Side-chain edits to a minibinder against a Neisseria periplasmic protein

The starting design was a helical minibinder of 66 residues that lay against a periplasmic protein from Neisseria, mainly through its third and fourth helices. None of the binders described here was made or assayed, and all structures and effects on binding are predictions.

Target sequence: MKKHLFAAAISLAVSTAGAATYTINSKHTHARLSVDHFATGEQSAGFYHLSGNMQFNPQSKTGFADIVIPVDTVRSGSEEVNDYLKSAELFHAARYPQIRFRSTRFHFEGSRLDVVSGSLTMRGKTAPVTLKATQFKCYQHVALKKEVCKGDFKTEIDRTRWGIDSLATTGMSKKVKVDIRIEAAKQ

Starting design: MFKEYKKQIQNSSDEEFKEFIEEYVKENPELKEVFDMVFASGDMAKARKHSINVLLLYLHNKSLQQ

In silico complex, binder last:
């Protein structure tokens, strides 16, 4: 009787392994934005210094991500365009210096991460977004001697949901295409 | 070049501003419809601000196509 109780306890201890925390590698994690303007062409910019944490448990098919983007790191290739993007007409960095994504659910198709849904806070407003995973894998990084996860994600947002409506009445699309690369190393 | 256009738009009279845009559109006819939209409200302060933003994005994208 007592020996069988100890065996059951050992089995329960094995089931507690799974979730790990990963730190975002800001040098290898970025988001690129593009929006169409019918008269001036496609406009693009990027954020190249994202930070945050991710948790991932492939056995339970769960995860969590909390990503912070400093607005003042935006780069378009032109300082005047960077200043416009940071102005009160767009991101309003002086008042809202951070963009933040917090996931609400990781959705799997079989064993593969398919979609991450969550909340995007930008320009002081929070609205739901969904990120389609186009690649996501984890592997043991030889040089770092740590598990690393890499993912590519895509989404399209309506910028006016965050009150970002500059030139919306003069030919600039409300739709912003977002391409995201994430790299995170296990803590 | 953008800074010079911005100064022209900010520092000119309403009539000089309209003339500048009219001449610019003659040389850049793809901008006609967007500037028709810019002037549609009749609010010259808004029109100047939108014109500056349109020219900024237009000139930036032209520089990328070189």
């Amino acid at each position: 009787m007592k020996k069988h109780l100890f065996a059951a306890a050992i089995s329960l201890a094995v089931s507690t392994a799974g979730a790990a925390t990963y730190t975002i590698n800001s040098k290898h994690t970025h988001a690129r934005l593009s929006v169409d303007h019918f008269a001036t062409g496609e406009q693009s910019a990027g954020f190249y210094h994202l930070s945050g944490n991710m948790q991932f448990n492939p056995q339970s098919k769960t995860g969590f991500a909390d990503i912070v983007i400093p607005v003042d790191t935006v780069r378009s290739g032109s300082e005047e365009v960077n200043d416009y993007l940071k102005s009160a007409e767009l991101f309003h960095a002086a008042r809202y210096p951070q963009i933040r994504f917090r996931s609400t659910r990781f959705h799997f198709e079989g064993s593969r991460l398919d979609v991450v849904s969550g909340s995007l806070t930008m320009r002081g407003k929070t609205a739901p977004v969904t990120l389609k995973a186009t690649q996501f894998k984890c592997y043991q990084h030889v040089a770092l001697k740590k598990e690393v996860c890499k993912g590519d994600f895509k989404t399209e947002i309506d910028r006016t949901r965050w009150g970002i409506d500059s030139l919306a009445t003069t030919g600039m699309s409300k739709k912003v295409k977002v391409d995201i690369r994430i790299e995170a190393a296990k803590q | 070049m953008f800074k010079e256009y911005k100064k022209q738009i900010q520092n000119s009279s309403d009539e000089e501003f309209k003339e500048f845009i009219e001449e610019y559109v003659k040389e850049n006819p793809e901008l006609k419809e967007v500037f028709d939209m810019v002037f549609a409200s009749g609010d010259m302060a808004k029109a100047r601000k939108h014109s500056i933003n349109v020219l900024l994005l237009y000139l930036h994208n032209k520089s990328l196509q070189q």

Along the fourth helix, the binder's His50, Asn53 and Val54 surrounded target Leu167, while its Leu56 and Leu57 met target Tyr84. Farther along, binder His60 and Asn61 formed hydrogen bonds to the target backbone. The third helix covered target Phe38, Ala39 and Thr170. This design was the initial reference, the running best against which a mutant was judged.

The first mutant had tryptophan in place of Val34 and serine in place of Val38. Val34 had touched target Phe38, Ala39 and Thr170, while Val38 had only grazed that threonine. Predicted binding was greatly reduced, and both edits were dropped. The tryptophan lay against target His37, Leu167, Thr170 and Met172, and the serine made no lasting contact. The large ring may have fitted poorly in a space suited to valine, although the serine could also have contributed.

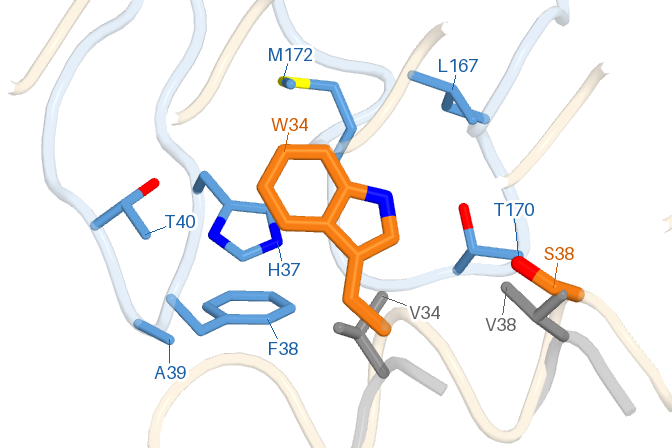
Tryptophan in place of Val34 and serine in place of Val38 near target His37, Phe38 and Thr170, with old side chains gray, new ones orange and target residues blue. Throughout, dashed lines are the polar contacts of just the one model drawn; the description keeps to bonds found in a majority of the models.

The next mutant combined tyrosine in place of Met37 with glutamine in place of Asn61. The methionine had rested on target Phe38 and Thr170, and the asparagine had hydrogen-bonded to target Gln43 and the backbone of Thr40 and Glu42. The modelled interface deteriorated, so the reference stood. Tyrosine kept the methionine's partners, whereas glutamine traded the original bonds for one to target His37 and touched Gly41. This pair alone could not show which edit was costly.

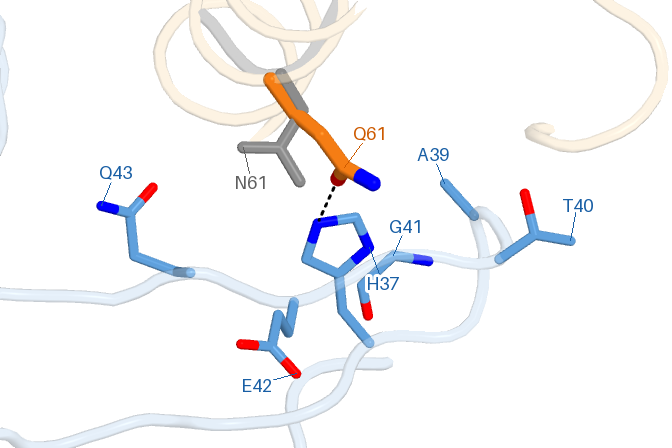
Glutamine in place of Asn61, with target His37, Gly41 and Gln43.

Glutamine in place of Asn61 was then tried alone, again replacing the amide bonded to target Thr40, Glu42 and Gln43. Predicted binding was essentially unchanged, and the edit was not kept. Glutamine again bonded to target His37, which may have offset the lost bonds. By inference, the tyrosine at position 37 had been the likelier liability in the preceding pair.

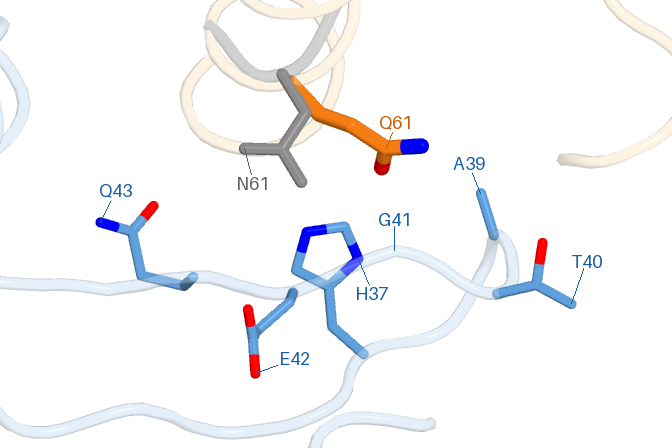
Glutamine in place of Asn61, with target His37, Thr40, Glu42 and Gln43.

Another mutant carried asparagine in place of Glu33, which had touched target Phe38, and lysine in place of Leu57, which had touched target Gln43 and Tyr84. It was predicted to bind far worse and was discarded. The model could not place it reliably, so its contacts were unknown. Burying a charge where leucine had sat was a plausible cause, though the edits were not separated.

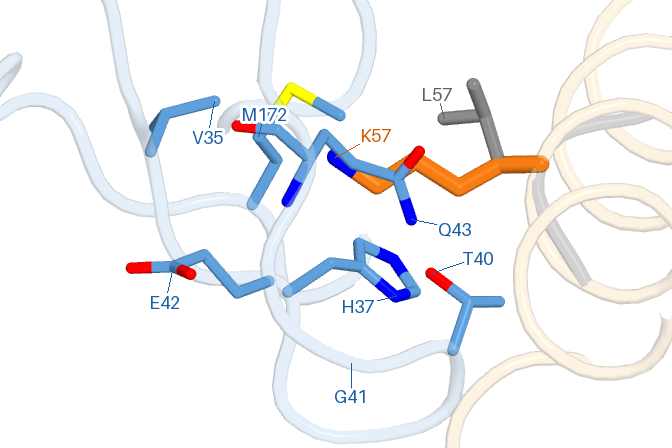
Lysine in place of Leu57, with the mutant overlaid on the reference pose near target Thr40, Gln43 and Met172.

Tryptophan in place of Phe2 came together with lysine in place of Met37. Phe2 had leaned on target Glu80, and Met37 on target Phe38 and Thr170. Predicted binding improved, and this mutant became the reference. Tryptophan stayed on target Glu80, now joined by binder Lys3, while Lys37 kept only the threonine contact. Binder Glu30 and Leu57 also reached target Ala39 and Phe38, respectively. Fuller coverage of the glutamate may have helped, but neither edit could be credited alone.

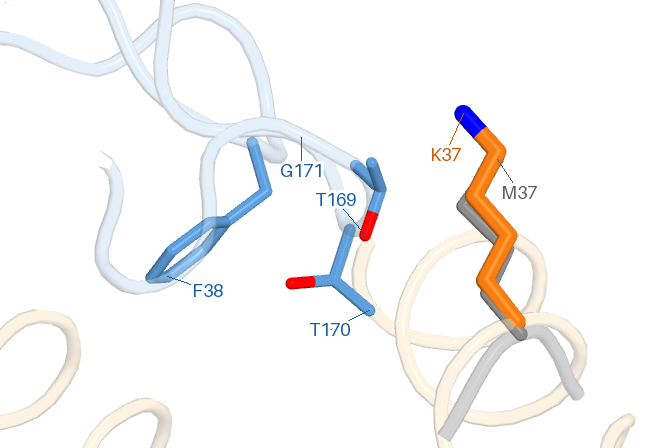
Lysine in place of Met37, beside target Phe38 and Thr170.

A single edit followed, aspartate in place of His50, whose ring had lain against target Leu167. The modelled interface improved, and the aspartate was carried forward. It still touched that leucine, but it sat near the like charge of target Glu89, and binder Glu30 lost its contact with target Ala39. These contacts did not explain the gain.

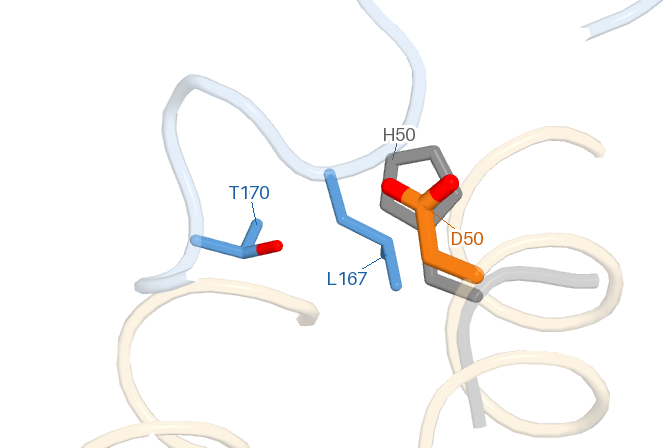
Aspartate in place of His50, beside target Leu167 and Thr170.

The next mutant had valine in place of Leu56 and asparagine in place of His60. The leucine had spanned target Glu80, Val81 and Tyr84; the histidine had touched target Ser78 and Val81 and bonded to the Ser76 backbone. By the model, this mutant was less likely to bind, and it was set aside. Valine fell short of target Tyr84, and asparagine left both serines and bonded to target Gln43. Several polar contacts elsewhere also disappeared. The shorter side chains probably covered this patch less well.

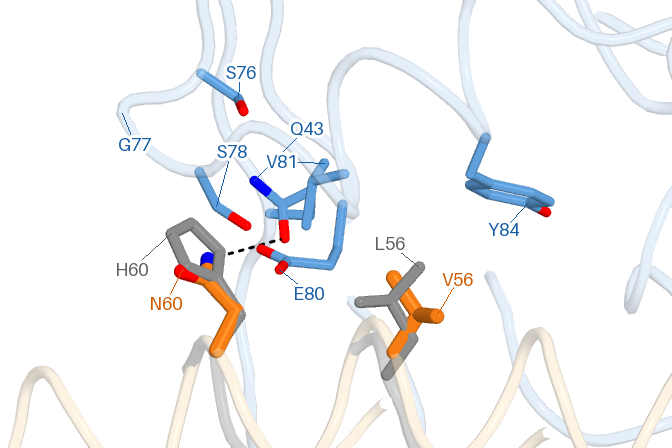
Valine in place of Leu56 and asparagine in place of His60, with target Gln43, Ser76, Val81 and Tyr84.

Valine in place of Leu31 was paired with glutamine in place of Leu57. Leu31 had no persistent partner, whereas Leu57 sat among target Phe38, Gln43, Tyr84 and Met172. Predicted binding fell sharply, leaving the reference as it was. Val31 remained out of contact, and the glutamine lost both aromatic partners. A polar amide probably suited this largely nonpolar site poorly, although an effect of Val31 on the binder's fold could not be excluded.

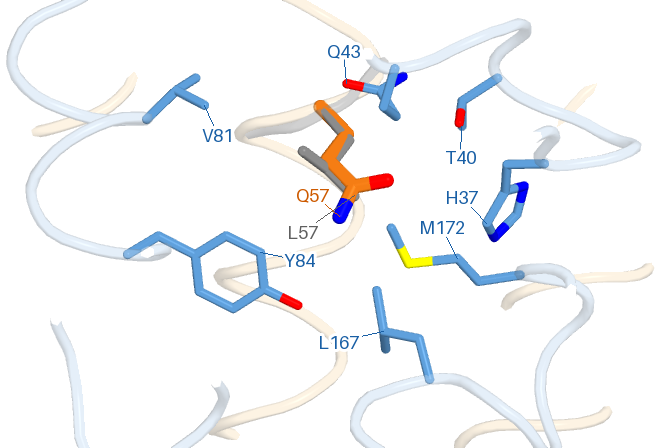
Glutamine in place of Leu57, among target Gln43, Tyr84 and Met172.

Next came isoleucine in place of Val34, which had touched target Phe38, and tyrosine in place of Leu64, which had no stable target contact. The mutant was predicted to bind worse and was not retained. Isoleucine still met the phenylalanine, and tyrosine found no partner, so the contacts offered no clear cause. Together with the earlier tryptophan, the result hinted at limited room at position 34.

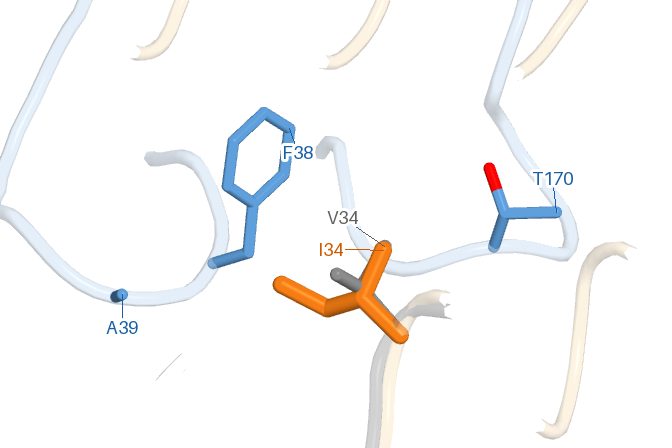
Isoleucine in place of Val34, near target Phe38, Ala39 and Thr170.

Methionine in place of Lys37, a return to the starting residue, was combined with isoleucine in place of Val54. The lysine had touched target Thr170, and the valine target Phe38 and Leu167. The model rated this mutant more likely to bind, making it the reference. Methionine again bridged target Phe38 and Thr170, isoleucine touched only the leucine, and binder Lys46 gained a hydrogen bond to target Thr169. Binder Asp50 also no longer lay close to target Glu89. Better nonpolar packing and less repulsion may both have helped, with each edit's share unresolved.

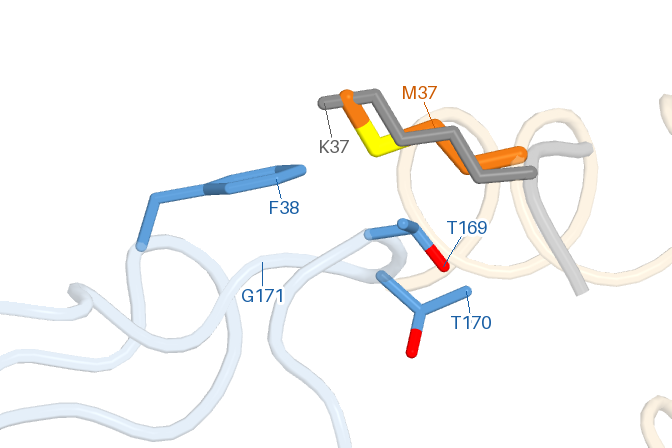
Methionine in place of Lys37, with target Phe38, Thr169 and Thr170.

The following mutant had histidine in place of Leu31 and serine in place of Val38. The leucine had brushed target Ala39, and the valine now rested on target Thr170. Predicted binding was reduced, and neither edit was kept. Histidine remained marginal, while serine only skimmed the threonine. Both mutants containing this serine had fared poorly, suggesting that valine's methyl groups were useful here.

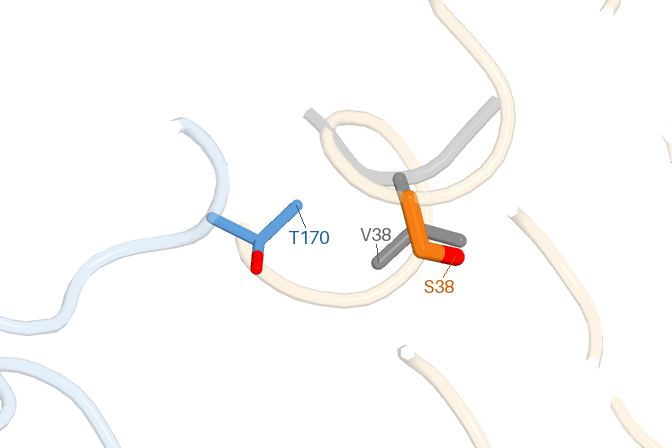
Serine in place of Val38, beside target Thr170.

Histidine in place of Glu33 was tried with glutamine in place of Tyr58. The old residues had contacted target Phe38 and Thr40, respectively. The modelled interface deteriorated, and the reference was retained. Histidine held no target contact, glutamine only grazed target Phe38, and binder Lys46 lost its hydrogen bond. Either vacated contact could have accounted for the decline.

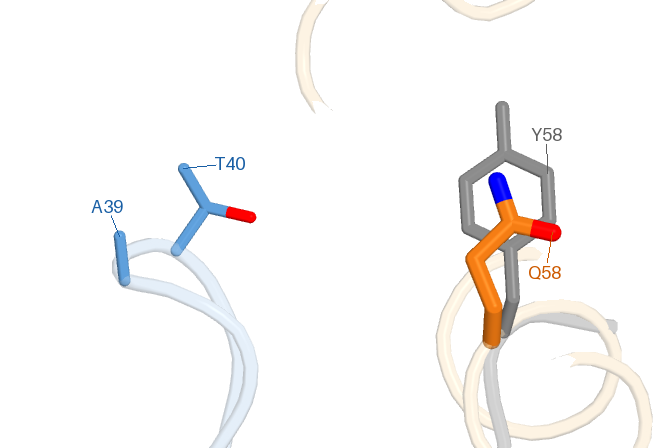
Glutamine in place of Tyr58, near target Ala39 and Thr40.

Alanine in place of Leu57 shortened a side chain that now touched target Thr40, Gln43 and Tyr84. This mutant was predicted to bind worse and was dropped. Alanine kept the first two partners but could not reach the tyrosine. Because the edit stood alone, it supported what the lysine and glutamine mutants had suggested: this site appeared to need nonpolar bulk.

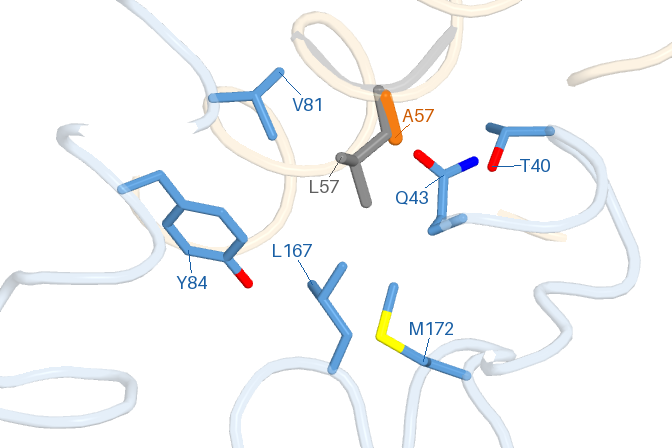
Alanine in place of Leu57, with target Thr40, Gln43 and Tyr84.

Aspartate in place of Glu33 and serine in place of Tyr58 again altered residues lying on target Phe38 and Thr40. Binding became less likely by the model, so the reference stayed. Aspartate had no regular partner, and serine left the threonine for a faint contact with the phenylalanine. Since aspartate preserved the charge, lost reach at one or both positions seemed the likelier cause.

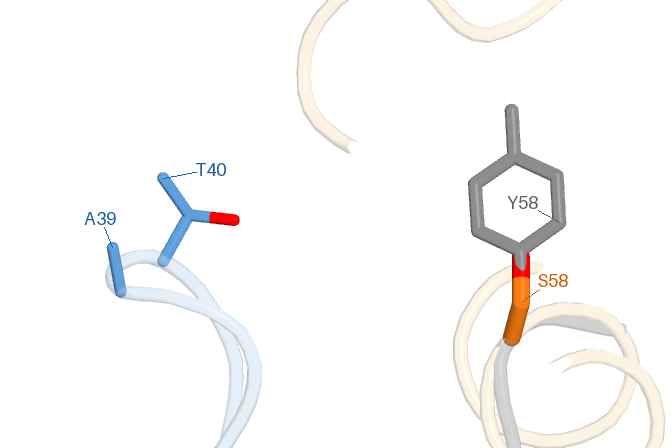
Serine in place of Tyr58, near target Ala39 and Thr40.

Lysine in place of Glu33 accompanied phenylalanine in place of Val38. The glutamate had touched target Phe38, and the valine target Thr170. Predicted binding was reduced, and the edits were discarded. Lysine kept the glutamate's partner and the new ring met target Leu167 and Thr170, but binder Lys46 and Asp50 lost their hydrogen bonds to target Thr169 and Thr170. The aspartate also lay near target Glu89 again. The ring may have crowded the threonine loop, though the charge reversal could also have mattered.

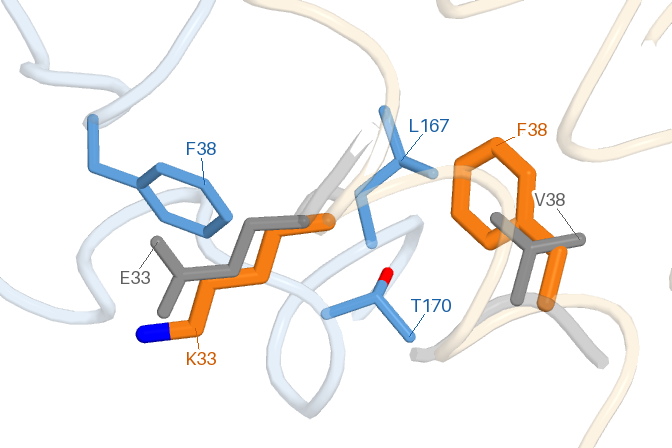
Phenylalanine in place of Val38 and lysine in place of Glu33, with target Phe38, Leu167 and Thr170.

The best design overall differed from the start by tryptophan in place of Phe2, aspartate in place of His50 and isoleucine in place of Val54. It was predicted to bind far better than the starting design, and its interface was modelled with confidence.

Final design: MWKEYKKQIQNSSDEEFKEFIEEYVKENPELKEVFDMVFASGDMAKARKDSINILLLYLHNKSLQQ

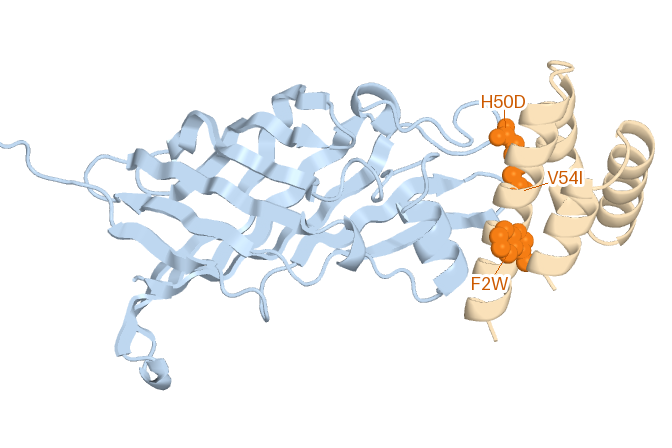
The final complex, with the target pale blue, the binder pale orange and side chains that differ from the start as orange spheres.

The predictions favored a binder whose fourth helix presented substantial nonpolar side chains: leucine at 57 most clearly, with Leu56 beside it on target Tyr84, Ile54 on target Leu167 and the ring of Tyr58 on target Thr40. Aspartate was preferred to histidine at 50, and either asparagine or glutamine supplied hydrogen bonding at 61. Paired edits gave more tentative support to tryptophan at 2, glutamate at 33, histidine at 60, and methionine at 37 flanked by compact valines at 34 and 38, covering target Phe38 and Thr170. The predictions disfavored charged, polar or very small residues at 57 and, less certainly, shorter side chains at 56, 58 and 60, serine at 38, and aromatic bulk at 34, 37 or 38.